# Recognizing an SLH domain-containing protein with a nanobody

A surface that mixes exposed hydrophobic side chains, open backbone and charges poses a problem in desolvation. A binder gains by covering the nonpolar groups, but must compensate each polar group it deprives of water. Here the surface belongs to a bacterial SLH domain-containing protein, and the binder is a 126-residue nanobody (VHH). All structures and binding outcomes below are computed predictions, not measurements.

Target sequence: MNEERDRFLTEYMGWCWHDYDPDKPLNTYSLEAYVCKKCKGFILGNNDFSVEEDFGKLFVWAEEQDYLTELVRGFEGKDFTDSAQGSLYRNEFADALYEFLKSRNT

Starting nanobody: EVQLVESGGGLVQPGGSLRLSCAASGRTFNIYIMAWYRQAPGKGRELVAGISNDPKTLRADSVKGRFTISRDNAKNTLYLQMNSLRPEDTAVYYCVALQIDESVEEPSEDSSIDYWGQGTLVTVSS

Computed backbone of the complex, before any changes:
């Protein structure tokens, strides 16, 4: 997990990077839920863009941005869901996007 | 009070698909987390998938790539799209909603109210 990267990307997309206490869940079932101190929403945790479910949101968002067309095309042919290399490709894309957006936000 | 009613269960062949629905009615404000649980015969209840308004979804490893959770907030309806069904998916499926007590200044594990539906049976058999 790369917390600095995933926080930047989450906030860049206009989403909350949640501030919560992982030791104070709101329920006792296996699905632990929390309350974010910033946005006051009920949440299941923060994005980890190395994980397929969270990555999907990042990739869909990126595809919608015209100024990212060349970056997205640079990953053509990389299978983000591949059982062996999917996590590597997801991290490579997230890292590339992070560095690109960070350089524009100077 | 919140009432949850599941539908869409039934008998299906292995490899088939079903879409479960869960309609929420009553005092449905402040329901931010919904989930599907299942209970197979002779086993405890287990999480299948969860969704938040964040948005964020979680799925059990056993259903990853096969099941998709979604929610239509305008209709107060939770869905579970179940593809590539296997005999081991046979279970009663329950809809769950977590509602926050807005009167609590600092929310804790005692701040939420859990609502459960009565369940819908899914049987996967040839």
């Amino acid at each position: 997990m790369n917390e600095e990267r995933d926080r930047f990307l989450t906030e860049y997309m206009g989403w909350c990077w949640h501030d919560y206490d992982p030791d104070k869940p709101l329920n006792t079932y296996s699905l632990e839920a929390y309350v974010c101190k910033k946005c006051k929403g009920f949440i299941l945790g923060n994005n980890d863009f190395s994980v397929e479910e969270d990555f999907g949101k990042l990739f869909v968002w990126a595809e919608e941005q015209d100024y990212l067309t060349e970056l997205v095309r640079g990953f053509e042919g990389k299978d983000f869901t591949d059982s062996a290399q999917g996590s590597l490709y997801r991290n490579e894309f997230a890292d590339a996007l992070y560095e690109f957006l960070k350089s524009r936000n100077t | 009070e919140v009432q949850l009613v599941e539908s869409g269960g039934g008998l299906v062949q292995p490899g088939g698909s079903l879409r479960l629905s869960c309609a929420a009615s009553g005092r449905t404000f402040n329901i931010y987390i919904m989930a599907w649980y299942r209970q197979a015969p002779g086993k405890g209840r287990e999480l299948v998938a969860g969704i938040s308004n964040d948005p964020k979804t979680l799925r059990a490893d056993s259903v990853k790539g096969r099941f998709t959770i979604s929610r239509d907030n305008a209709k107060n309806t939770l869905y579970l799209q179940m593809n590539s069904l296997r005999p081991e998916d046979t279970a009663v499926y329950y809809c769950v909603a977590l509602q926050i007590d807005e009167s609590v200044e600092e929310p804790s594990e005692d701040s939420s109210i859990d609502y459960w539906g009565q369940g819908t049976l899914v049987t996967v058999s040839s």

Numbering is sequential along each chain and follows no antibody scheme. At the start, the nanobody's three binding loops (CDRs) gather around target Phe42 and Leu44. CDR2 also reaches target Glu53 and Asp54, while the framework meets target Tyr29 and Leu31. Each trial mutates the current lead, meaning the best design so far, and is compared with it.

## Around target Phe42 and Leu44

Trial 1. Once S52F is made, the predicted interaction with the target is severely undermined. Binder Ser52, in CDR2, rests against target Leu44, and with phenylalanine no reliable binding pose emerges. An aromatic ring might seem a natural partner for leucine, but there may be too little room for it.

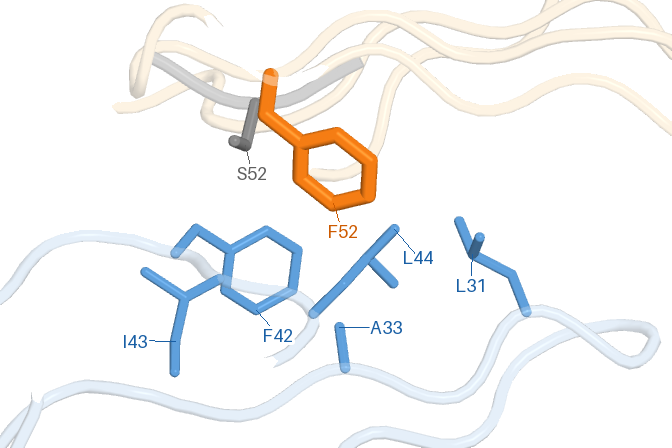
S52F, with the old side chain in gray, the new one in orange, and target Leu31, Ala33, Phe42, Ile43 and Leu44 in blue. Only one of the repeated predictions is pictured each time, with dashes for its possible hydrogen bonds; only those that persist from model to model count as bonds in the text.

Trial 2. Due to Y32I, the modelled interaction is weakened. Binder Tyr32, in CDR1, lies against target Phe42, whereas the variant cannot be placed with confidence. The shorter, β-branched isoleucine may be unable to reproduce that contact despite being hydrophobic.

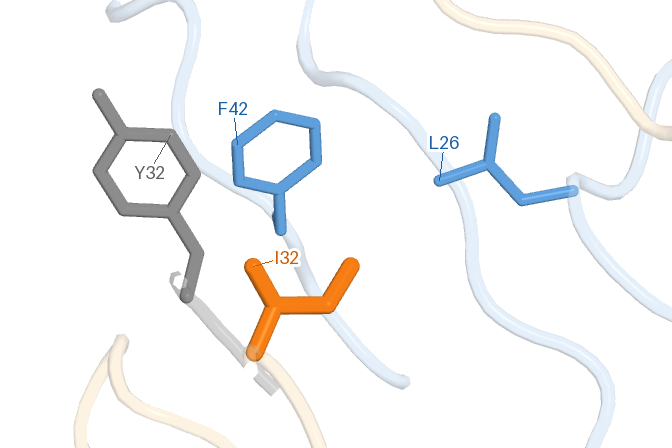
Y32I beside target Leu26 and Phe42.

Trial 3. With S52Y/E109M/S112A on the binder, predicted binding is down against the current lead. Ser52 contacts target Leu44, while binder Glu109 and Ser112, in CDR3, only graze the surface around target Leu26. The variant's pose is uncertain. Crowding at position 52 is again plausible, though the three effects cannot be separated.

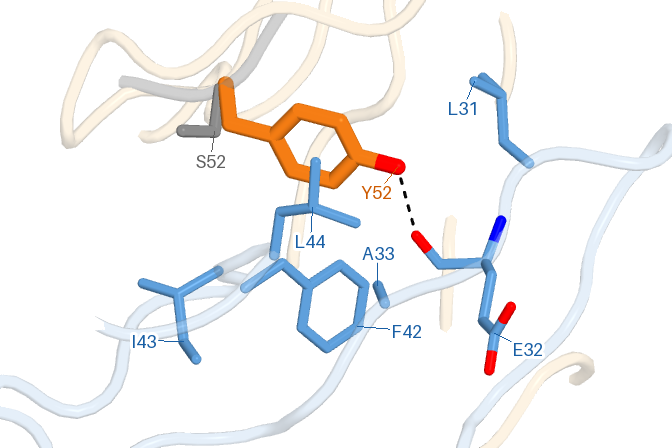
S52Y among target Leu31, Glu32, Ala33, Phe42, Ile43 and Leu44.

Trial 4. The binder is altered by S52R, and its computed grip is thereby loosened. No dependable pose shows what replaces serine's contact with target Leu44. A flexible cation now joins the aromatic rings in faring poorly, which suggests bulk as the shared problem. The starting design remains the current lead.

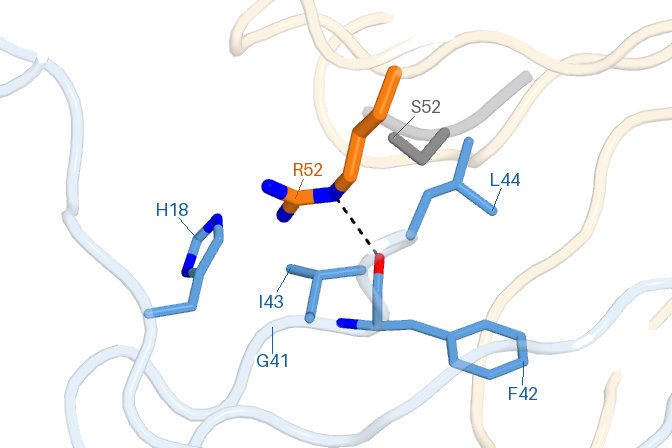
S52R with target His18, Gly41, Phe42, Ile43 and Leu44.

## The flanks at target Ser30 and Glu53

Trial 5. The change is D114E, and the predicted hold on the target is tighter. Binder Asp114, in CDR3, only brushes target Tyr29, but glutamate forms a hydrogen bond to target Ser30. One more methylene probably brings the carboxylate within reach. Elsewhere, binder Arg59 settles against target Glu53 and binder Pro107 leaves target Val35. D114E is carried forward.

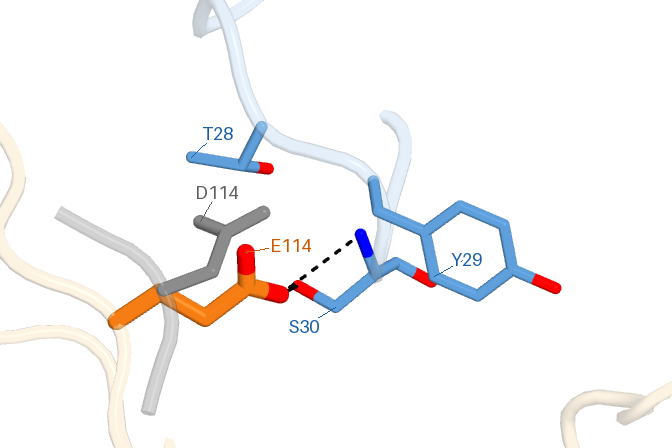
D114E next to target Thr28, Tyr29 and Ser30.

Trial 6. Once T57H is made, the computed interaction is greatly weakened. Binder Thr57, in CDR2, has only marginal contact with target Glu53, and the variant has no well-defined pose. So slight a contact does not explain the loss. Threonine may help to shape the loop.

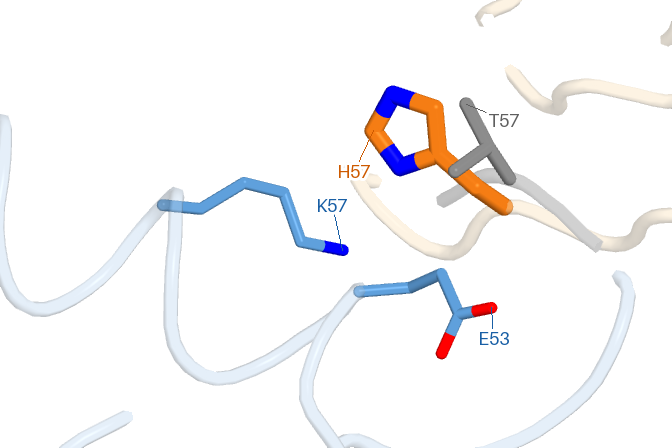
T57H near target Glu53 and Lys57.

## From the target's Phe42 strand to its acidic helix

Trial 7. Due to Y32I, now made alongside Glu114, the predicted interaction is severely undermined. Binder Tyr32 covers target Gly41 and Phe42 in the current lead, and isoleucine again leaves the pose unresolved. The mutation is disfavored in both backgrounds.

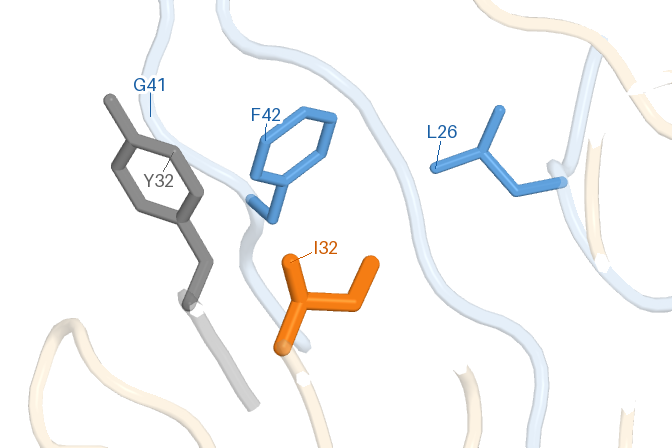
Y32I with target Leu26, Gly41 and Phe42.

Trial 8. With K56R/R59Y/E109Y on the binder, modelled binding falls below that of the current lead. In CDR2, Arg56 keeps lysine's salt bridge to target Asp54 and adds a hydrogen bond to the target's Leu44 backbone, but approaches the like charge of target Lys57. Tyr59 gives up arginine's salt bridge to target Glu53, and binder Leu58 parts from target Leu44. These costs apparently outweigh several new contacts, including binder Tyr109 against target Leu26, though no single mutation can be blamed.

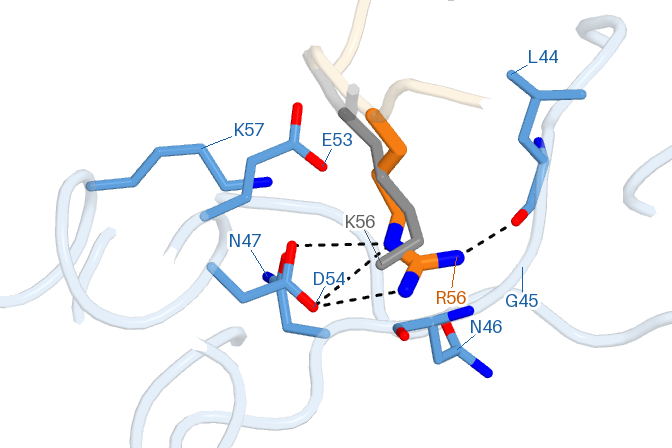
K56R among target Leu44, Gly45, Asn46, Glu53, Asp54 and Lys57.

Trial 9. The binder is altered by Y32Q, and its predicted grip tightens. Gln32 still lies against target Phe42 and also hydrogen-bonds to that residue's backbone. Its methylenes and terminal amide can serve both the nonpolar and polar parts of the strand, which may explain its advantage over tyrosine and isoleucine. Binder Ile33 and Arg59 lose their packing against target Ile43 and Glu53, respectively. Y32Q joins D114E in the current lead.

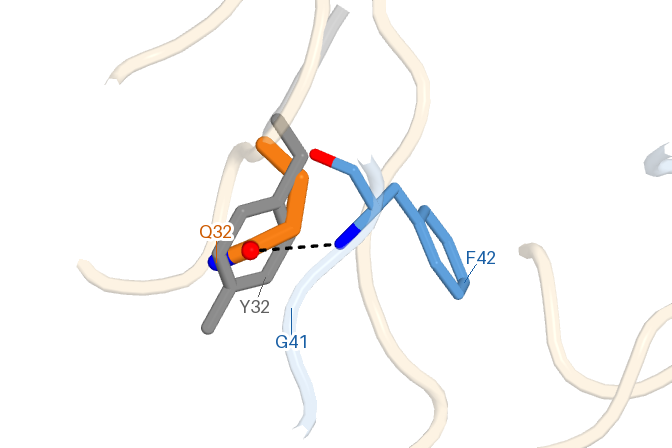
Y32Q beside target Gly41 and Phe42.

## CDR2 and the surface around target Leu44 and Asp54

Trial 10. The change is S52A/T57N/D110Q, and the expected hold is far looser. Beforehand, binder Ser52 meets target Leu44, binder Thr57 skims target Leu44 and Glu53, and Asp110 in CDR3 just reaches target Asn27. Afterward there is no trustworthy pose. Bulk at position 52 cannot be the cause here. Losing the serine hydroxyl or replacing Thr57 might matter, but none of the mutations is isolated.

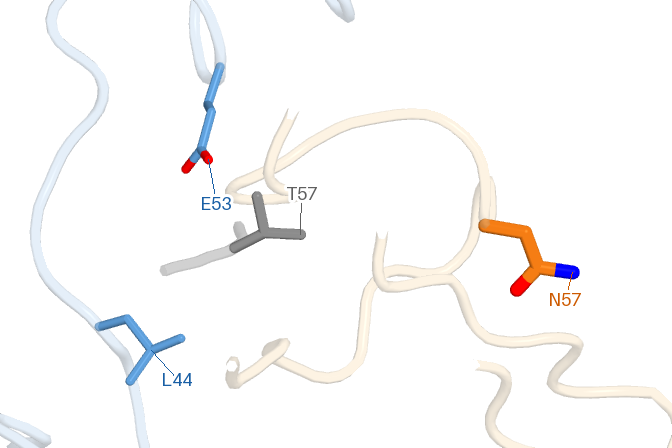
T57N laid onto the earlier design's pose, with target Leu44 and Glu53.

Trial 11. Once K56Y is made, the modelled interaction is undermined. Binder Lys56 runs along target Leu44 and Gly45 and ends in a salt bridge to target Asp54. Tyrosine extends the packing to target Asn46 but cannot form the ion pair. Contacts gained elsewhere, including a hydrogen bond from binder Tyr37 to target Ser30, seem not to repay that loss.

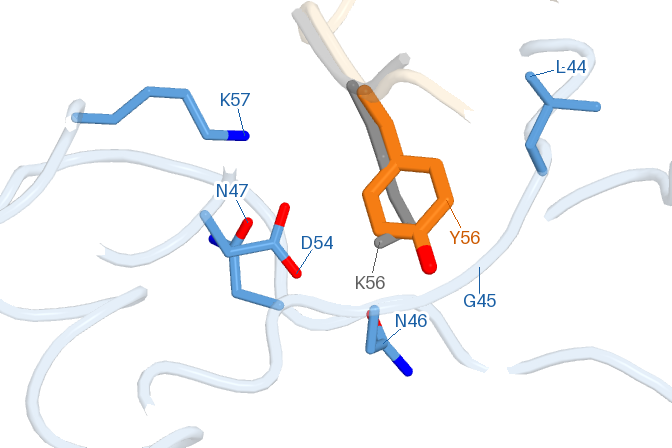
K56Y with target Leu44, Gly45, Asn46, Asp54 and Lys57.

Trial 12. Due to K56R/R59Y/I100E, the predicted interaction is weakened. Arg56 again pairs with target Asp54, while Tyr59 touches target Glu53 without the former salt bridge. In CDR3, Glu100 replaces a hydrocarbon with an acid against target Phe42, probably at a desolvation cost. Binder Gln32 also loses its hydrogen bond to the target backbone. The causes are entangled, but keeping the charge at position 56 is not enough.

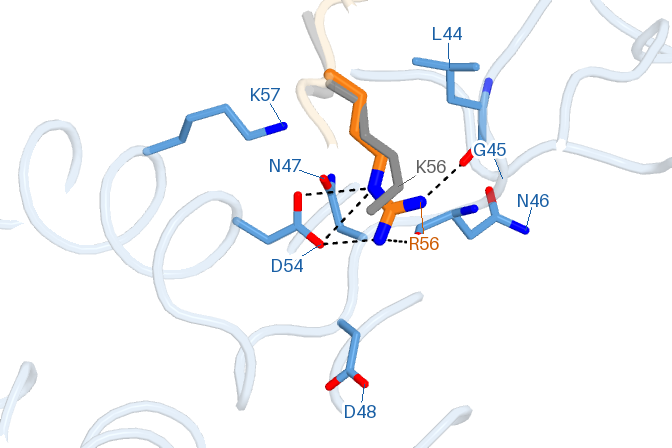
K56R near target Leu44, Gly45, Asn46, Asp48, Asp54 and Lys57.

Trial 13. With K56D on the binder, computed binding is far below that of the current lead. The variant cannot be positioned reliably. An acid replaces the partner of target Asp54, so attraction presumably becomes repulsion, and the shorter chain offers less surface to target Leu44 and Gly45.

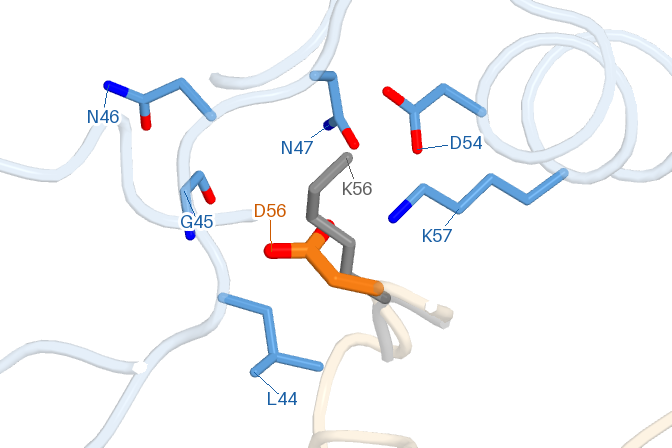
K56D laid onto the earlier design's pose, with target Leu44, Gly45, Asp54 and Lys57.

Trial 14. The binder is altered by I51L, and its modelled grip stays about as it was. Either isomer at this CDR2 position scarcely reaches target Leu44, which may explain the tolerance. Other contacts shift, with binder Tyr37 exchanging target Tyr29 for Ser30. The current lead keeps Ile51.

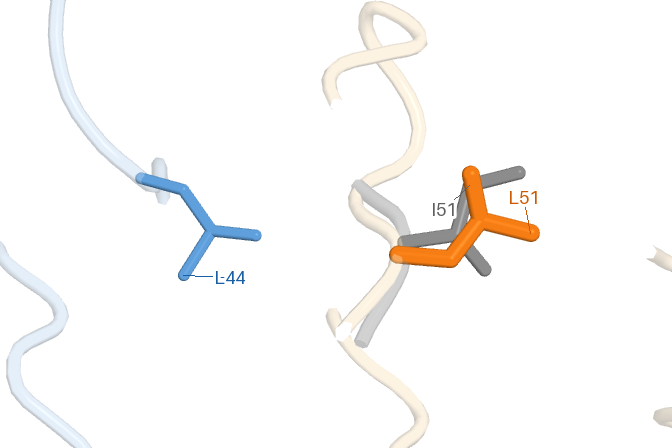
I51L beside target Leu44.

## The target's leucines and their polar neighbors

Trial 15. The change is A35P/L58I/S108T, and the predicted hold is tighter. In CDR1, Pro35 lightly touches target Leu31, where alanine had no consistent contact. In CDR2, Ile58 retains the packing against target Leu44. In CDR3, Thr108, like serine, only grazes target Leu26, Val35 and Phe42. Binder Ile33 also regains target Ile43. Proline and β-branched residues restrict local motion and may steady the bound shape, but credit belongs to the set. All three are carried forward.

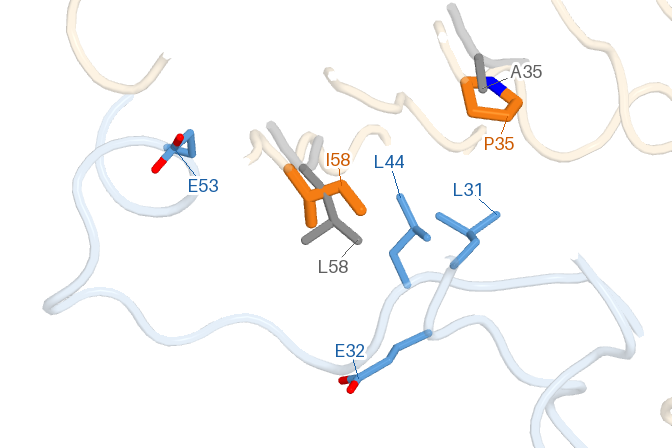
L58I and A35P with target Leu31, Glu32, Leu44 and Glu53.

Trial 16. Once S112D is made, the computed interaction is preserved much as in the current lead. Asp112 keeps serine's contact with target Phe42 and adds a hydrogen bond to target Thr28. Binder Asp110 and Glu114 gain hydrogen bonds to target Asn27 and Thr28, respectively. These may merely replace bonds to water, and the mutation is not kept.

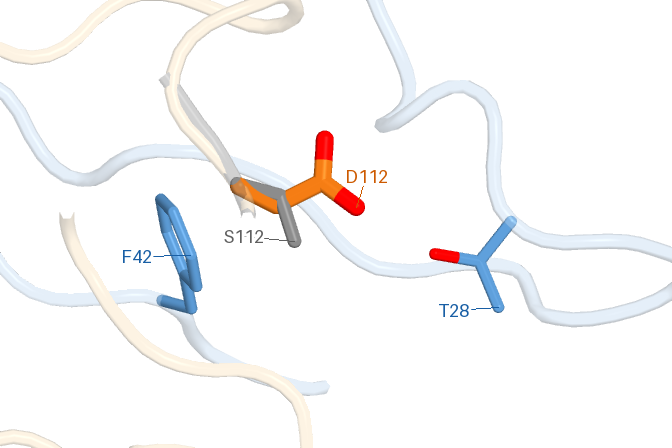
S112D near target Thr28 and Phe42.

Trial 17. Due to K56W, the predicted interaction is severely undermined. Tryptophan cannot replace lysine's salt bridge to target Asp54, and its rigid ring may fit poorly along target Leu44 and Gly45. Without a credible pose for the variant, this remains an inference.

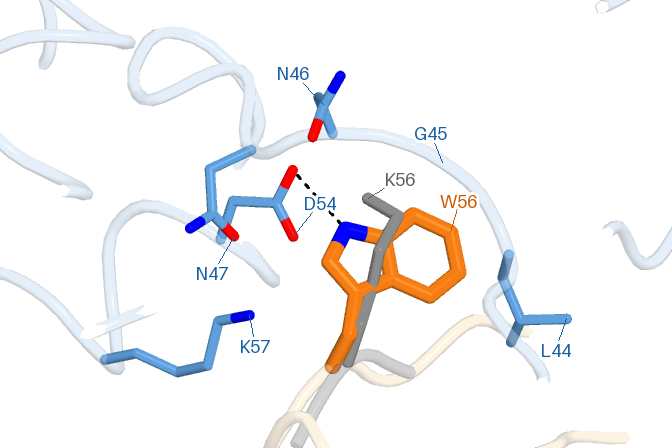
K56W among target Leu44, Gly45, Asn46, Asp54 and Lys57.

Trial 18. With E109P on the binder, modelled binding is about level with the current lead. Binder Glu109 rests against target Lys24, and proline extends the contact to target Leu26 and Val35. The added nonpolar contact may be offset by losing an acid near the lysine. Glu109 stays.

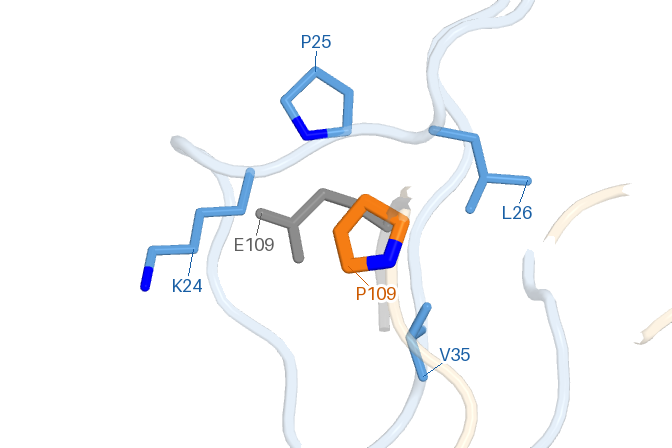
E109P with target Lys24, Pro25, Leu26 and Val35.

## The interface as a whole

The best design comes from trial 15 and carries Y32Q/A35P/L58I/S108T/D114E. It is predicted to bind far better than the start, through a confidently modelled interface.

Final nanobody: EVQLVESGGGLVQPGGSLRLSCAASGRTFNIQIMPWYRQAPGKGRELVAGISNDPKTIRADSVKGRFTISRDNAKNTLYLQMNSLRPEDTAVYYCVALQIDESVEEPTEDSSIEYWGQGTLVTVSS

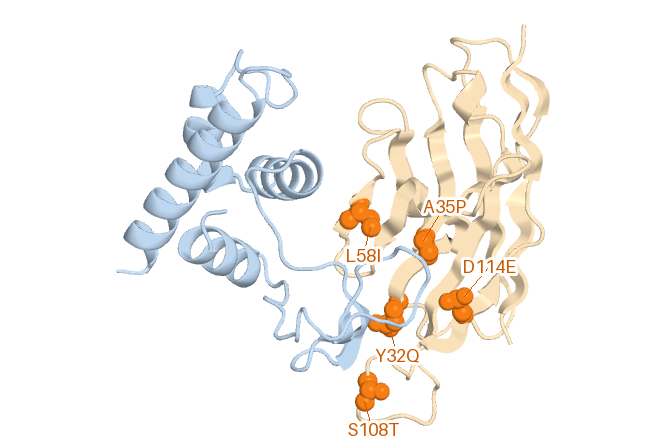
The final complex, with the target in pale blue, the binder in pale orange and the side chains that differ from the start as orange spheres.

The predictions favor close-fitting cover for target Phe42, Ile43 and Leu44, supplied by the binder's aliphatic Ile33, Ile58 and Ile100 and its small Ser52. At binder position 32 they favor glutamine, which both touches target Phe42 and bonds to its backbone. Pro35, Ile58 and Thr108 are supported as changes only in combination.

Around this center, the favored design pairs opposite charges: binder Lys56 with target Asp54, binder Arg59 with target Glu53, and binder Glu106 with target Lys40. Of these, only Lys56 is tested by single mutations. Framework Tyr37, Arg45 and Leu47 hold the target loop from Tyr29 to Leu31, and nearby binder position 114 does better with glutamate than with the shorter aspartate.

On the binder, the predictions argue against bulk at position 52, isoleucine at 32, histidine at 57, and aromatic or acidic residues at 56. With less certainty, they also disfavor removing the charge at 59 or adding an acid at 100. Extra contacts at 109 and 112 bring no clear gain, and added packing is not predicted to make up for a lost salt bridge to the target's acidic helix.